# Side-chain preferences of a nanobody modelled against a DUF3168 protein

The target was a DUF3168 domain-containing protein. Its site comprised a largely acidic helical surface and neighbouring strand and loop residues.

Target sequence: MKDLSELEFSDLVYEKLENLYKNKPILSNPNTESKFPILELHTPLKSVNLTENGFPIRSTFQISITCWNEKQRQAMKMIDKVDKKLQELNFTRTNTSPAVYDPILQKYGITITFEVCYNSITTSFNLR

Starting nanobody sequence: QVQLVESGGGLVQAGGTLKLSCAASGSISKFVTMAWYRQAPGKQRELVASIFGEVIKEYADSVKGRFTISKDNAENTLYLRMNSLKPEDTAVYYCKARVRRGNSLEDYWGQGTQVTVSS

This is the structural model for those sequences.
């Protein structure tokens, strides 16, 4: 049995997405020196759903990702690429935000949220 | 600094088996990812197999069912067992490790080991 931490989960998501675009994902808000298109990975959440003798057996991970691009439709297209990549790990997209224009960056951001179940016994991700 | 040294390459006839090893100079239980890549003459380096922590194994479609990635944390060694070898598996095989250092991820590569599969 092997538990998976939020940091380890974040590293996995980063590795899965790092080559989708020329600009590597960022872990904090973009600024005026950032280059686009870019993915912003937010801090994941972990909920332990089942324990045995105090050890986590089943956990649910949730992570949000903001797709930043020059135009709204370009940011929408980034969703499909992220979806395809994370579906390889049995992730499910549970939410999509409206596109938001950041007037300082002059860019559009769309935030999408994914969820996946982790099994500590099989050390695998399962569909919810 | 992580040093990676590959071994176990060589000449083998088609249909044969080889086991590659990658010895690491650090504790591999702390590594984010370990992987095998290969590069044939005139081609780009390609992913063969990866293992993320102790959890997720992924394989290139061309090697699924024939190759197995594994690691031994006590020996600090990554393995690639290659069964049913084909001439198109001929390449230099490289070990890669990804290590977290503070807030950054650093990649380290071995020097490679030659695998040649004769028909």
């Amino acid at each position: 049995m092997k538990d998976l931490s939020e940091l380890e989960f974040s590293d996995l998501v980063y590795e899965k997405l790092e080559n989708l675009y020329k600009n590597k994902p960022i872990l904090s808000n973009p600024n005026t020196e950032s280059k686009f298109p870019i993915l912003e990975l937010h801090t994941p959440l972990k909920s332990v759903n089942l324990t045995e003798n105090g050890f986590p057996i089943r956990s649910t991970f949730q992570i949000s990702i903001t797709c930043w691009n020059e135009k709204q439709r370009q940011a929408m297209k980034m969703i499909d690429k992220v979806d395809k990549k994370l579906q390889e790990l049995n992730f499910t997209r549970t939410n999509t935000s409206p596109a938001v224009y950041d007037p300082i960056l002059q860019k559009y951001g769309i935030t999408i949220t994914f969820e996946v179940c982790y099994n500590s016994i099989t050390t695998s991700f399962n569909l919810r | 600094q992580v040093q990676l040294v590959e071994s176990g390459g060589g000449l083998v006839q088609a249909g044969g088996t080889l086991k590659l090893s990658c010895a690491a100079s650090g504790s591999i239980s702390k590594f984010v990812t370990m992987a095998w890549y290969r590069q044939a003459p005139g081609k780009q380096r390609e992913l063969v197999a990866s293992i993320f922590g102790e959890v997720i194994k992924e394989y290139a479609d061309s090697v699924k069912g024939r190759f197995t990635i594994s690691k031994d944390n006590a020996e600090n060694t990554l393995y690639l067992r290659m069964n049913s070898l084909k001439p198109e598996d001929t390449a230099v095989y490289y070990c890669k490790a990804r290590v977290r250092r503070g807030n950054s991820l650093e990649d380290y590569w071995g020097q490679g080991t030659q695998v040649t599969v004769s028909s």

Each chain was numbered sequentially, without an antibody numbering scheme. Initially, the binder's CDR1 and CDR3 loops faced target D11, E15 and E18, while CDR2 reached from target E8, L12 and K16 to K2, T123 and F125. All structures and outcomes were computed predictions and may differ from real binding. Each trial made substitutions in the incumbent, the best binder up to that point.

## CDR3 and the acidic helix

In trial 1, our calculations indicated that L to Y at position 105 strongly favored complex formation. The leucine had rested against target D11. The tyrosine kept that contact, hydrogen-bonded to D11 and reached target Y14, probably benefiting from a ring that combines packing surface with a polar hydroxyl. This variant became the incumbent.

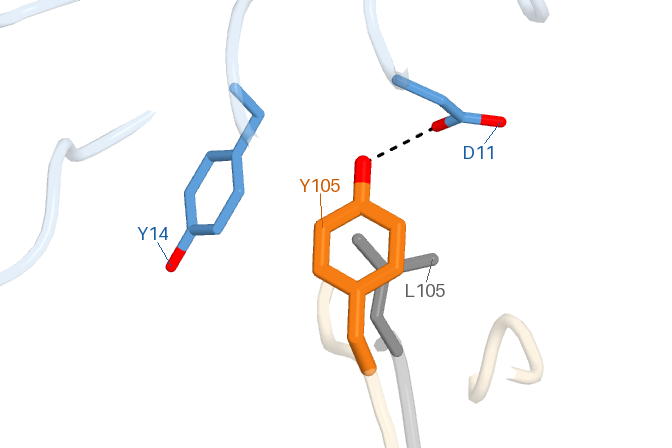
L to Y at position 105 beside target D11 and Y14, with the old side chain gray, the new one orange and target residues blue. Throughout, dashed lines are the polar contacts of just the one model drawn; some don't hold up in repeat predictions, and the text doesn't count them.

In trial 2, R to V at position 100 with Y to G at position 105 was predicted to hinder binding severely. The variant could not be placed reliably. Valine cannot reproduce the salt bridge from binder R100 to target D11, and glycine has no side chain to replace the tyrosine, so either loss may have contributed.

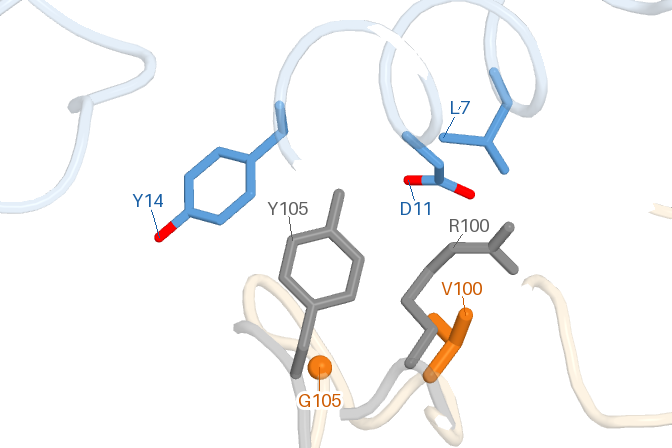
R to V at position 100 and Y to G at position 105, laid onto the earlier design's pose, with target L7, D11 and Y14.

## CDR2 and its neighbours along the helix

Following F to G at position 52 in trial 3, the binder was expected to bind less tightly. The phenylalanine had covered target E8, D11 and L12, whereas glycine only grazed L12. A new salt bridge between binder K96 and target E15 apparently did not make up for the missing ring.

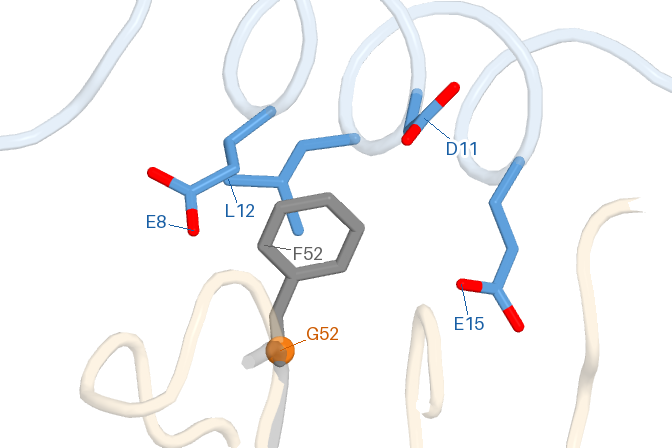
F to G at position 52, with target E8, D11, L12 and E15.

Calculations for trial 4 indicated that F to L at position 52 with Y to W at position 105 strongly disfavored complex formation. No dependable arrangement emerged. Leucine offers less surface than phenylalanine, and the bulkier tryptophan lacks the tyrosine hydroxyl, but their effects could not be separated.

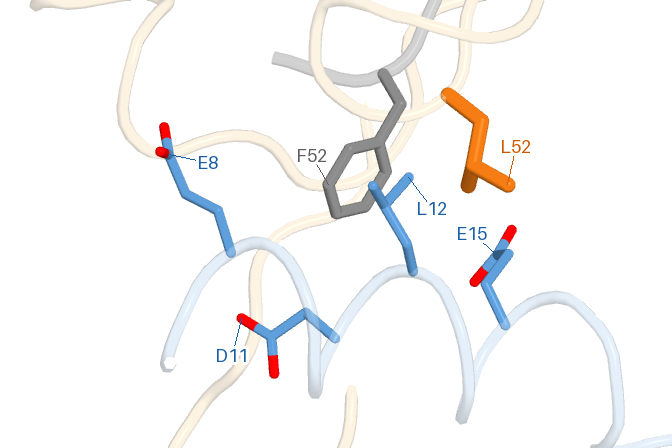
F to L at position 52, with target E8, D11, L12 and E15.

Trial 5 combined T to D at position 33, V to S at position 55 and I to T at position 56, which greatly hindered modelled binding. The resulting geometry was uncertain. Binder T33 had hydrogen-bonded to target E15, which an aspartate might repel. The smaller, polar replacements for V55 and I56 may also have weakened packing around target Y118, T123 and F125.

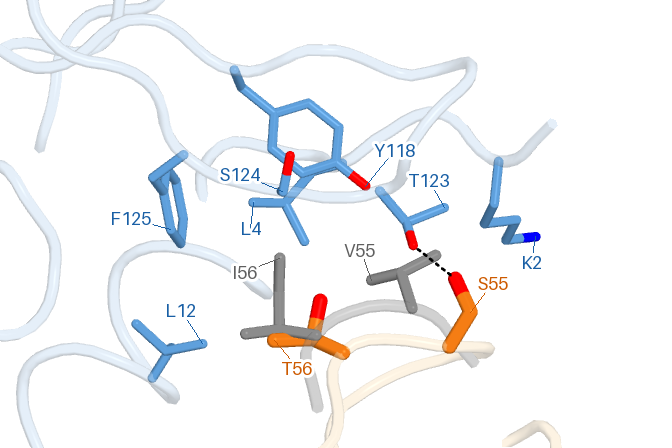
V to S at position 55 and I to T at position 56, near target K2, Y118, T123 and F125.

After Y to N at position 105 in trial 6, the binder was predicted to bind far less tightly, and its placement was unresolved. Asparagine can form hydrogen bonds, so this single substitution suggested that polarity was insufficient without the tyrosine's reach and packing against target D11 and Y14.

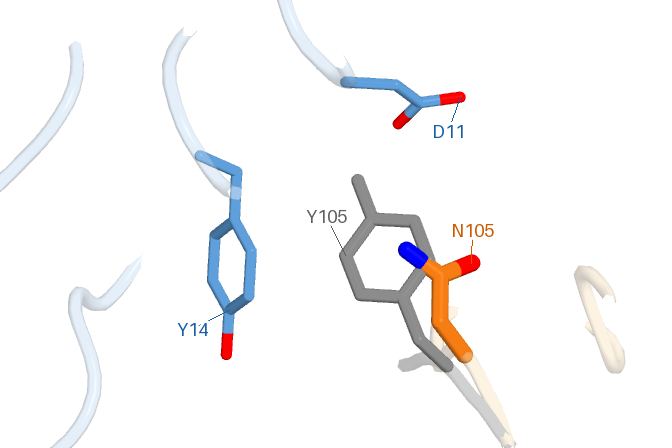
Y to N at position 105, with target D11 and Y14.

In trial 7, E to D at position 58 was calculated to be roughly neutral toward complex formation. The shorter acid preserved the salt bridge to target K16, which may explain the tolerance. Binder F52 moved from target E8 and D11 to E15 and K16, and binder R98 gained a salt bridge to E15. The substitution was not retained.

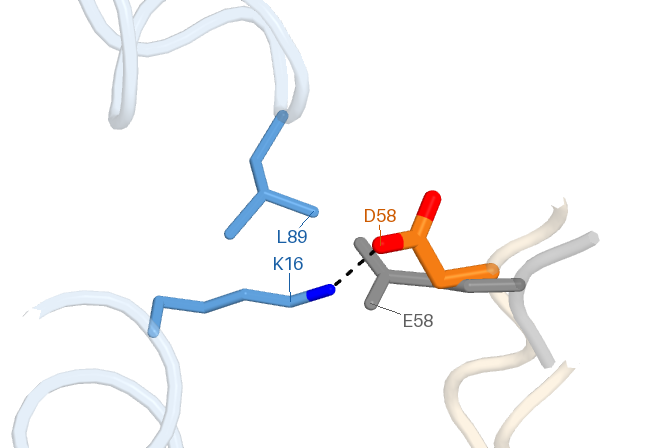
E to D at position 58, with target K16 and L89.

## CDR1 on the helix and CDR2 at the strands

In trial 8, V to I at position 32 with T to S at position 33 was predicted to help binding. Isoleucine still lay against target D11, and serine kept the hydrogen bond to target E15 without the threonine's packing. Binder E58 also approached the like-charged target E88. These contacts did not explain the gain. Both substitutions entered the incumbent.

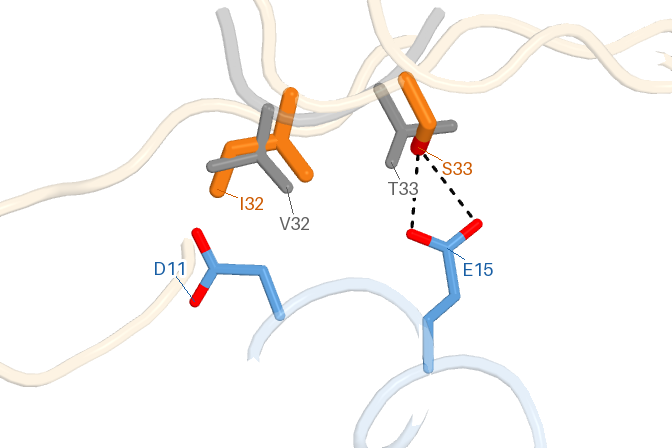
V to I at position 32 and T to S at position 33, with target D11 and E15.

With I to W at position 56 and R to N at position 98, the trial 9 binder was expected to bind much more weakly. It had no trustworthy orientation. Tryptophan may have crowded the space that isoleucine occupied among target L12, Y118, S124 and F125, while neutral asparagine could not replace the arginine's salt bridge to target E18.

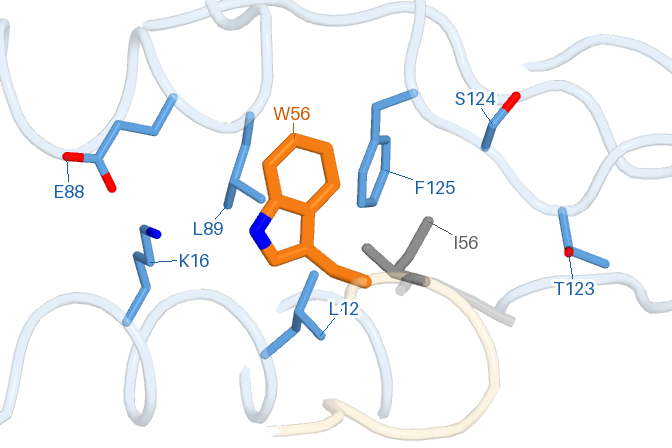
I to W at position 56, near target L12, S124 and F125.

Our calculations in trial 10 indicated that S to Y at position 33 strongly disfavored complex formation. Tyrosine touched target E15 but lost the serine's hydrogen bond to it. Binder F52 also left target E8, and binder I56 left target S124, suggesting that the large ring disturbed the seating of CDR2.

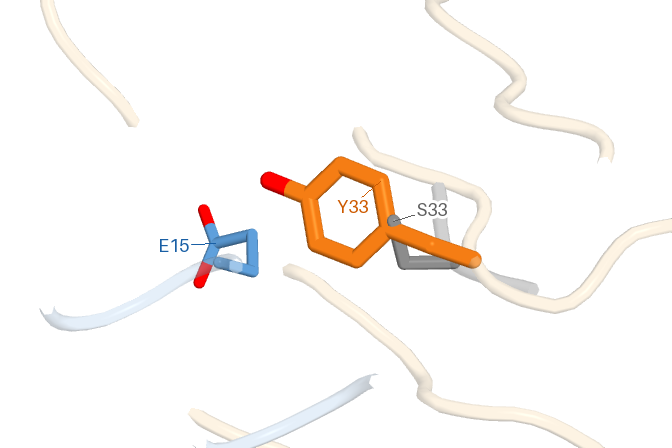
S to Y at position 33, with target E15.

In trial 11, V to Y at position 55 hindered predicted binding. Packing against target K2 and T123 persisted, but the backbone hydrogen bond to T123 disappeared. Binder E54 lost contact with K2, as did binder I56 with target L12 and S124. The larger side chain probably displaced this stretch of the loop.

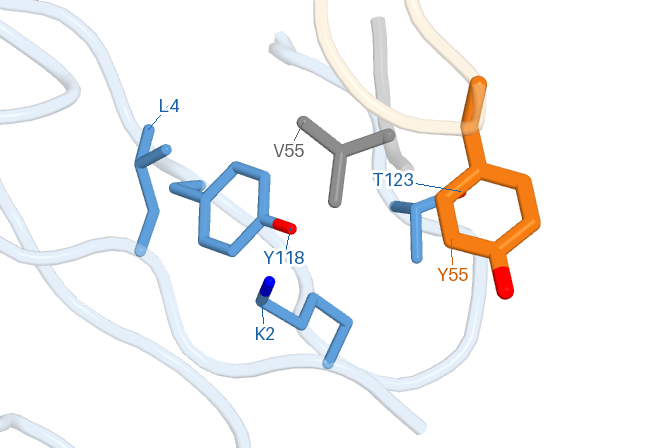
V to Y at position 55, with target K2, L4, Y118 and T123.

Following I to Y at position 32 in trial 12, the binder was expected to bind far less tightly. Tyrosine contacted target D11, as isoleucine had, and binder R98 stopped packing against target E15. Excess bulk was a possible cause, although these modest contact changes did not account for so large a penalty.

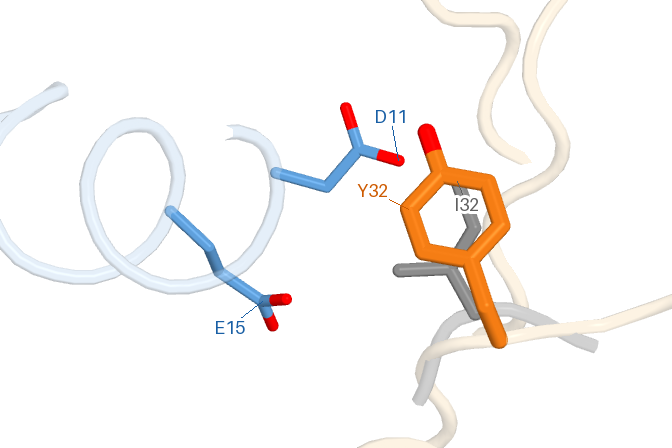
I to Y at position 32, with target D11 and E15.

In trial 13, I to M at position 32, I to L at position 56 and Y to N at position 105 were together calculated to disfavor complex formation strongly. Methionine stayed against target D11, while leucine kept target L12 and F125 but lost Y118 and S124. Asparagine made no persistent contact and, given trial 6, probably contributed to the decline.

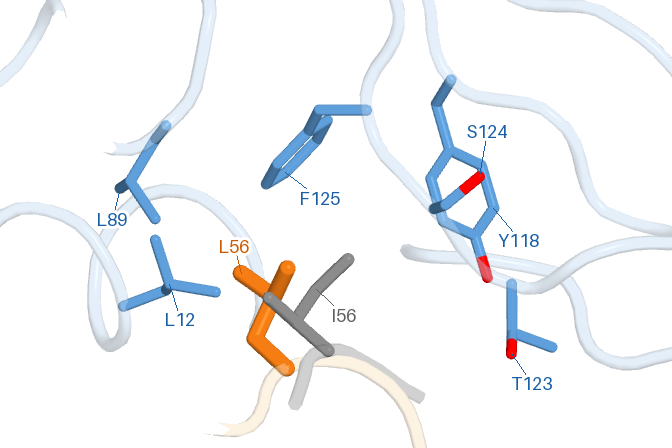
I to L at position 56, near target L12, Y118, S124 and F125.

Trial 14 paired I to L at position 56 with E to T at position 58, which hindered modelled binding. Leucine met target L12 and L89 but left Y118, S124 and F125. Threonine gave up the glutamate's salt bridge to target K16 and its contact with L89. Any relief of repulsion from target E88 apparently failed to offset these losses.

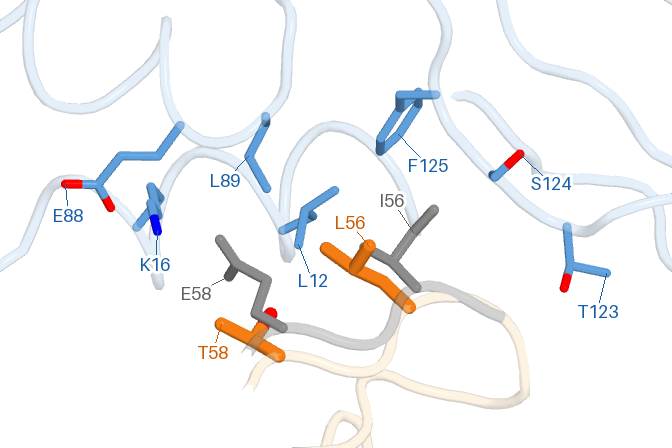
I to L at position 56 and E to T at position 58, near target L12, K16, E88 and L89.

## The start of the helix and the adjoining loop

After S to I at position 33, F to Y at position 52 and Y to E at position 105 in trial 15, much weaker binding was predicted. The complex could not be modelled with confidence. Plausible liabilities included losing the serine hydroxyl at target E15, adding a hydroxyl near target L12 and placing an acid beside target D11.

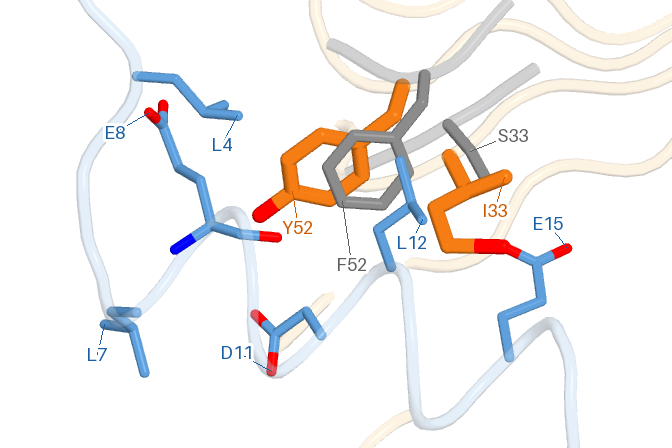
F to Y at position 52 and S to I at position 33, near target E8, D11, L12 and E15.

For trial 16, our calculations indicated that F to L at position 31, G to F at position 53 and E to D at position 54 together favored complex formation. Unlike glycine, F53 lay against target K2, L4 and E8. Position 31 made no lasting contact before or after, and position 54 lost its contact with K2. Binder I56 gained target L4 and T123 but lost S124, while binder F52 exchanged target E8 and D11 for E15. The added ring was a plausible source of the gain, although it was not tested alone. All three substitutions were carried forward.

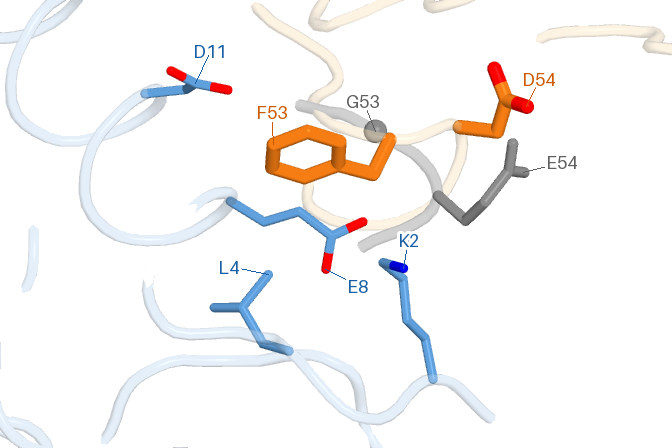
G to F at position 53 and E to D at position 54, with target K2, L4, E8 and D11.

In trial 17, F to V at position 53, K to R at position 96 and Y to G at position 105 were jointly predicted to hinder binding. Valine reached target K2 and E8 but not L4, and the salt bridge from position 96 moved from target E18 to E15. Glycine left target D11 and Y14, and binder V55 lost its backbone hydrogen bond. Reduced packing in both loops probably contributed.

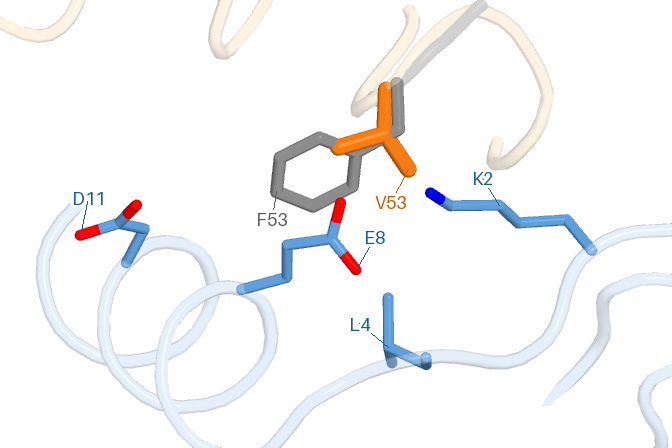
F to V at position 53, with target K2, L4, E8 and D11.

Following F to I at position 53, I to G at position 56 and R to T at position 98 in trial 18, the binder was expected to bind far less tightly. Isoleucine retained only target E8, glycine abandoned the patch around target L12 and Y118, and threonine traded the salt bridge to target E18 for a hydrogen bond to E15. The binder shifted and its V55 left target T123. New contacts, including a hydrogen bond from binder Y37 to target N19, seemed insufficient to compensate.

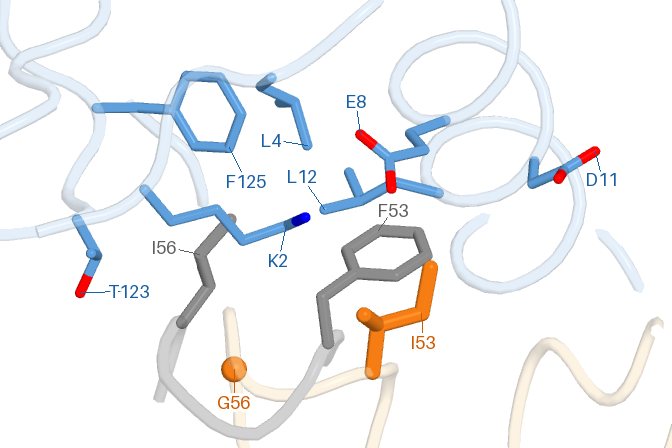
F to I at position 53 and I to G at position 56, near target L4, E8, L12 and T123.

## The interface as a whole

The best design came from trial 16 and carried L31, I32, S33, F53, D54 and Y105. It was predicted to bind far better than the starting nanobody, and its interface was modelled with confidence.

Final sequence: QVQLVESGGGLVQAGGTLKLSCAASGSISKLISMAWYRQAPGKQRELVASIFFDVIKEYADSVKGRFTISKDNAENTLYLRMNSLKPEDTAVYYCKARVRRGNSYEDYWGQGTQVTVSS

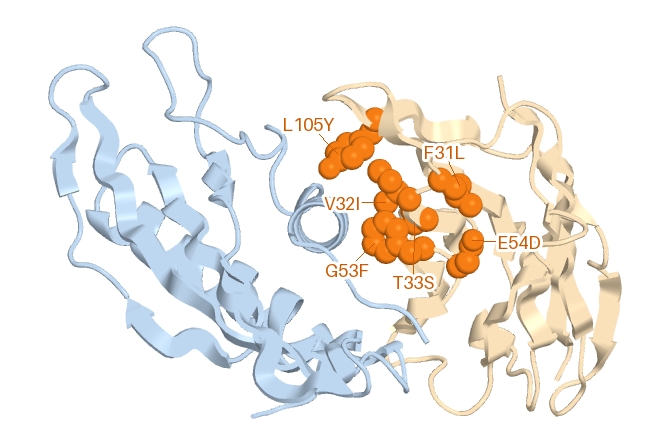
The final complex, with the target pale blue, the binder pale orange and side chains that differ from the start shown as orange spheres.

Along the acidic helix, the predictions favored a binder that combined packing with hydrogen bonds. The clearest case was tyrosine at position 105, against target D11 and Y14. Binder K96, R98 and R100 supplied complementary charge to target E18 and D11, although none was varied alone. In CDR1, the favored pairing was an aliphatic residue at position 32 and a small hydroxyl residue at position 33, facing target E15.

In CDR2, the predictions favored hydrophobic side chains: phenylalanines at positions 52 and 53 over target L12 and L4, and the β-branched V55 and I56 toward the strands. Support for F53 and I56 came only from combined substitutions, and position 58 accepted either acid. The predictions argued against tyrosine at positions 32, 33 and 55, and against removing the rings at positions 52 and 105.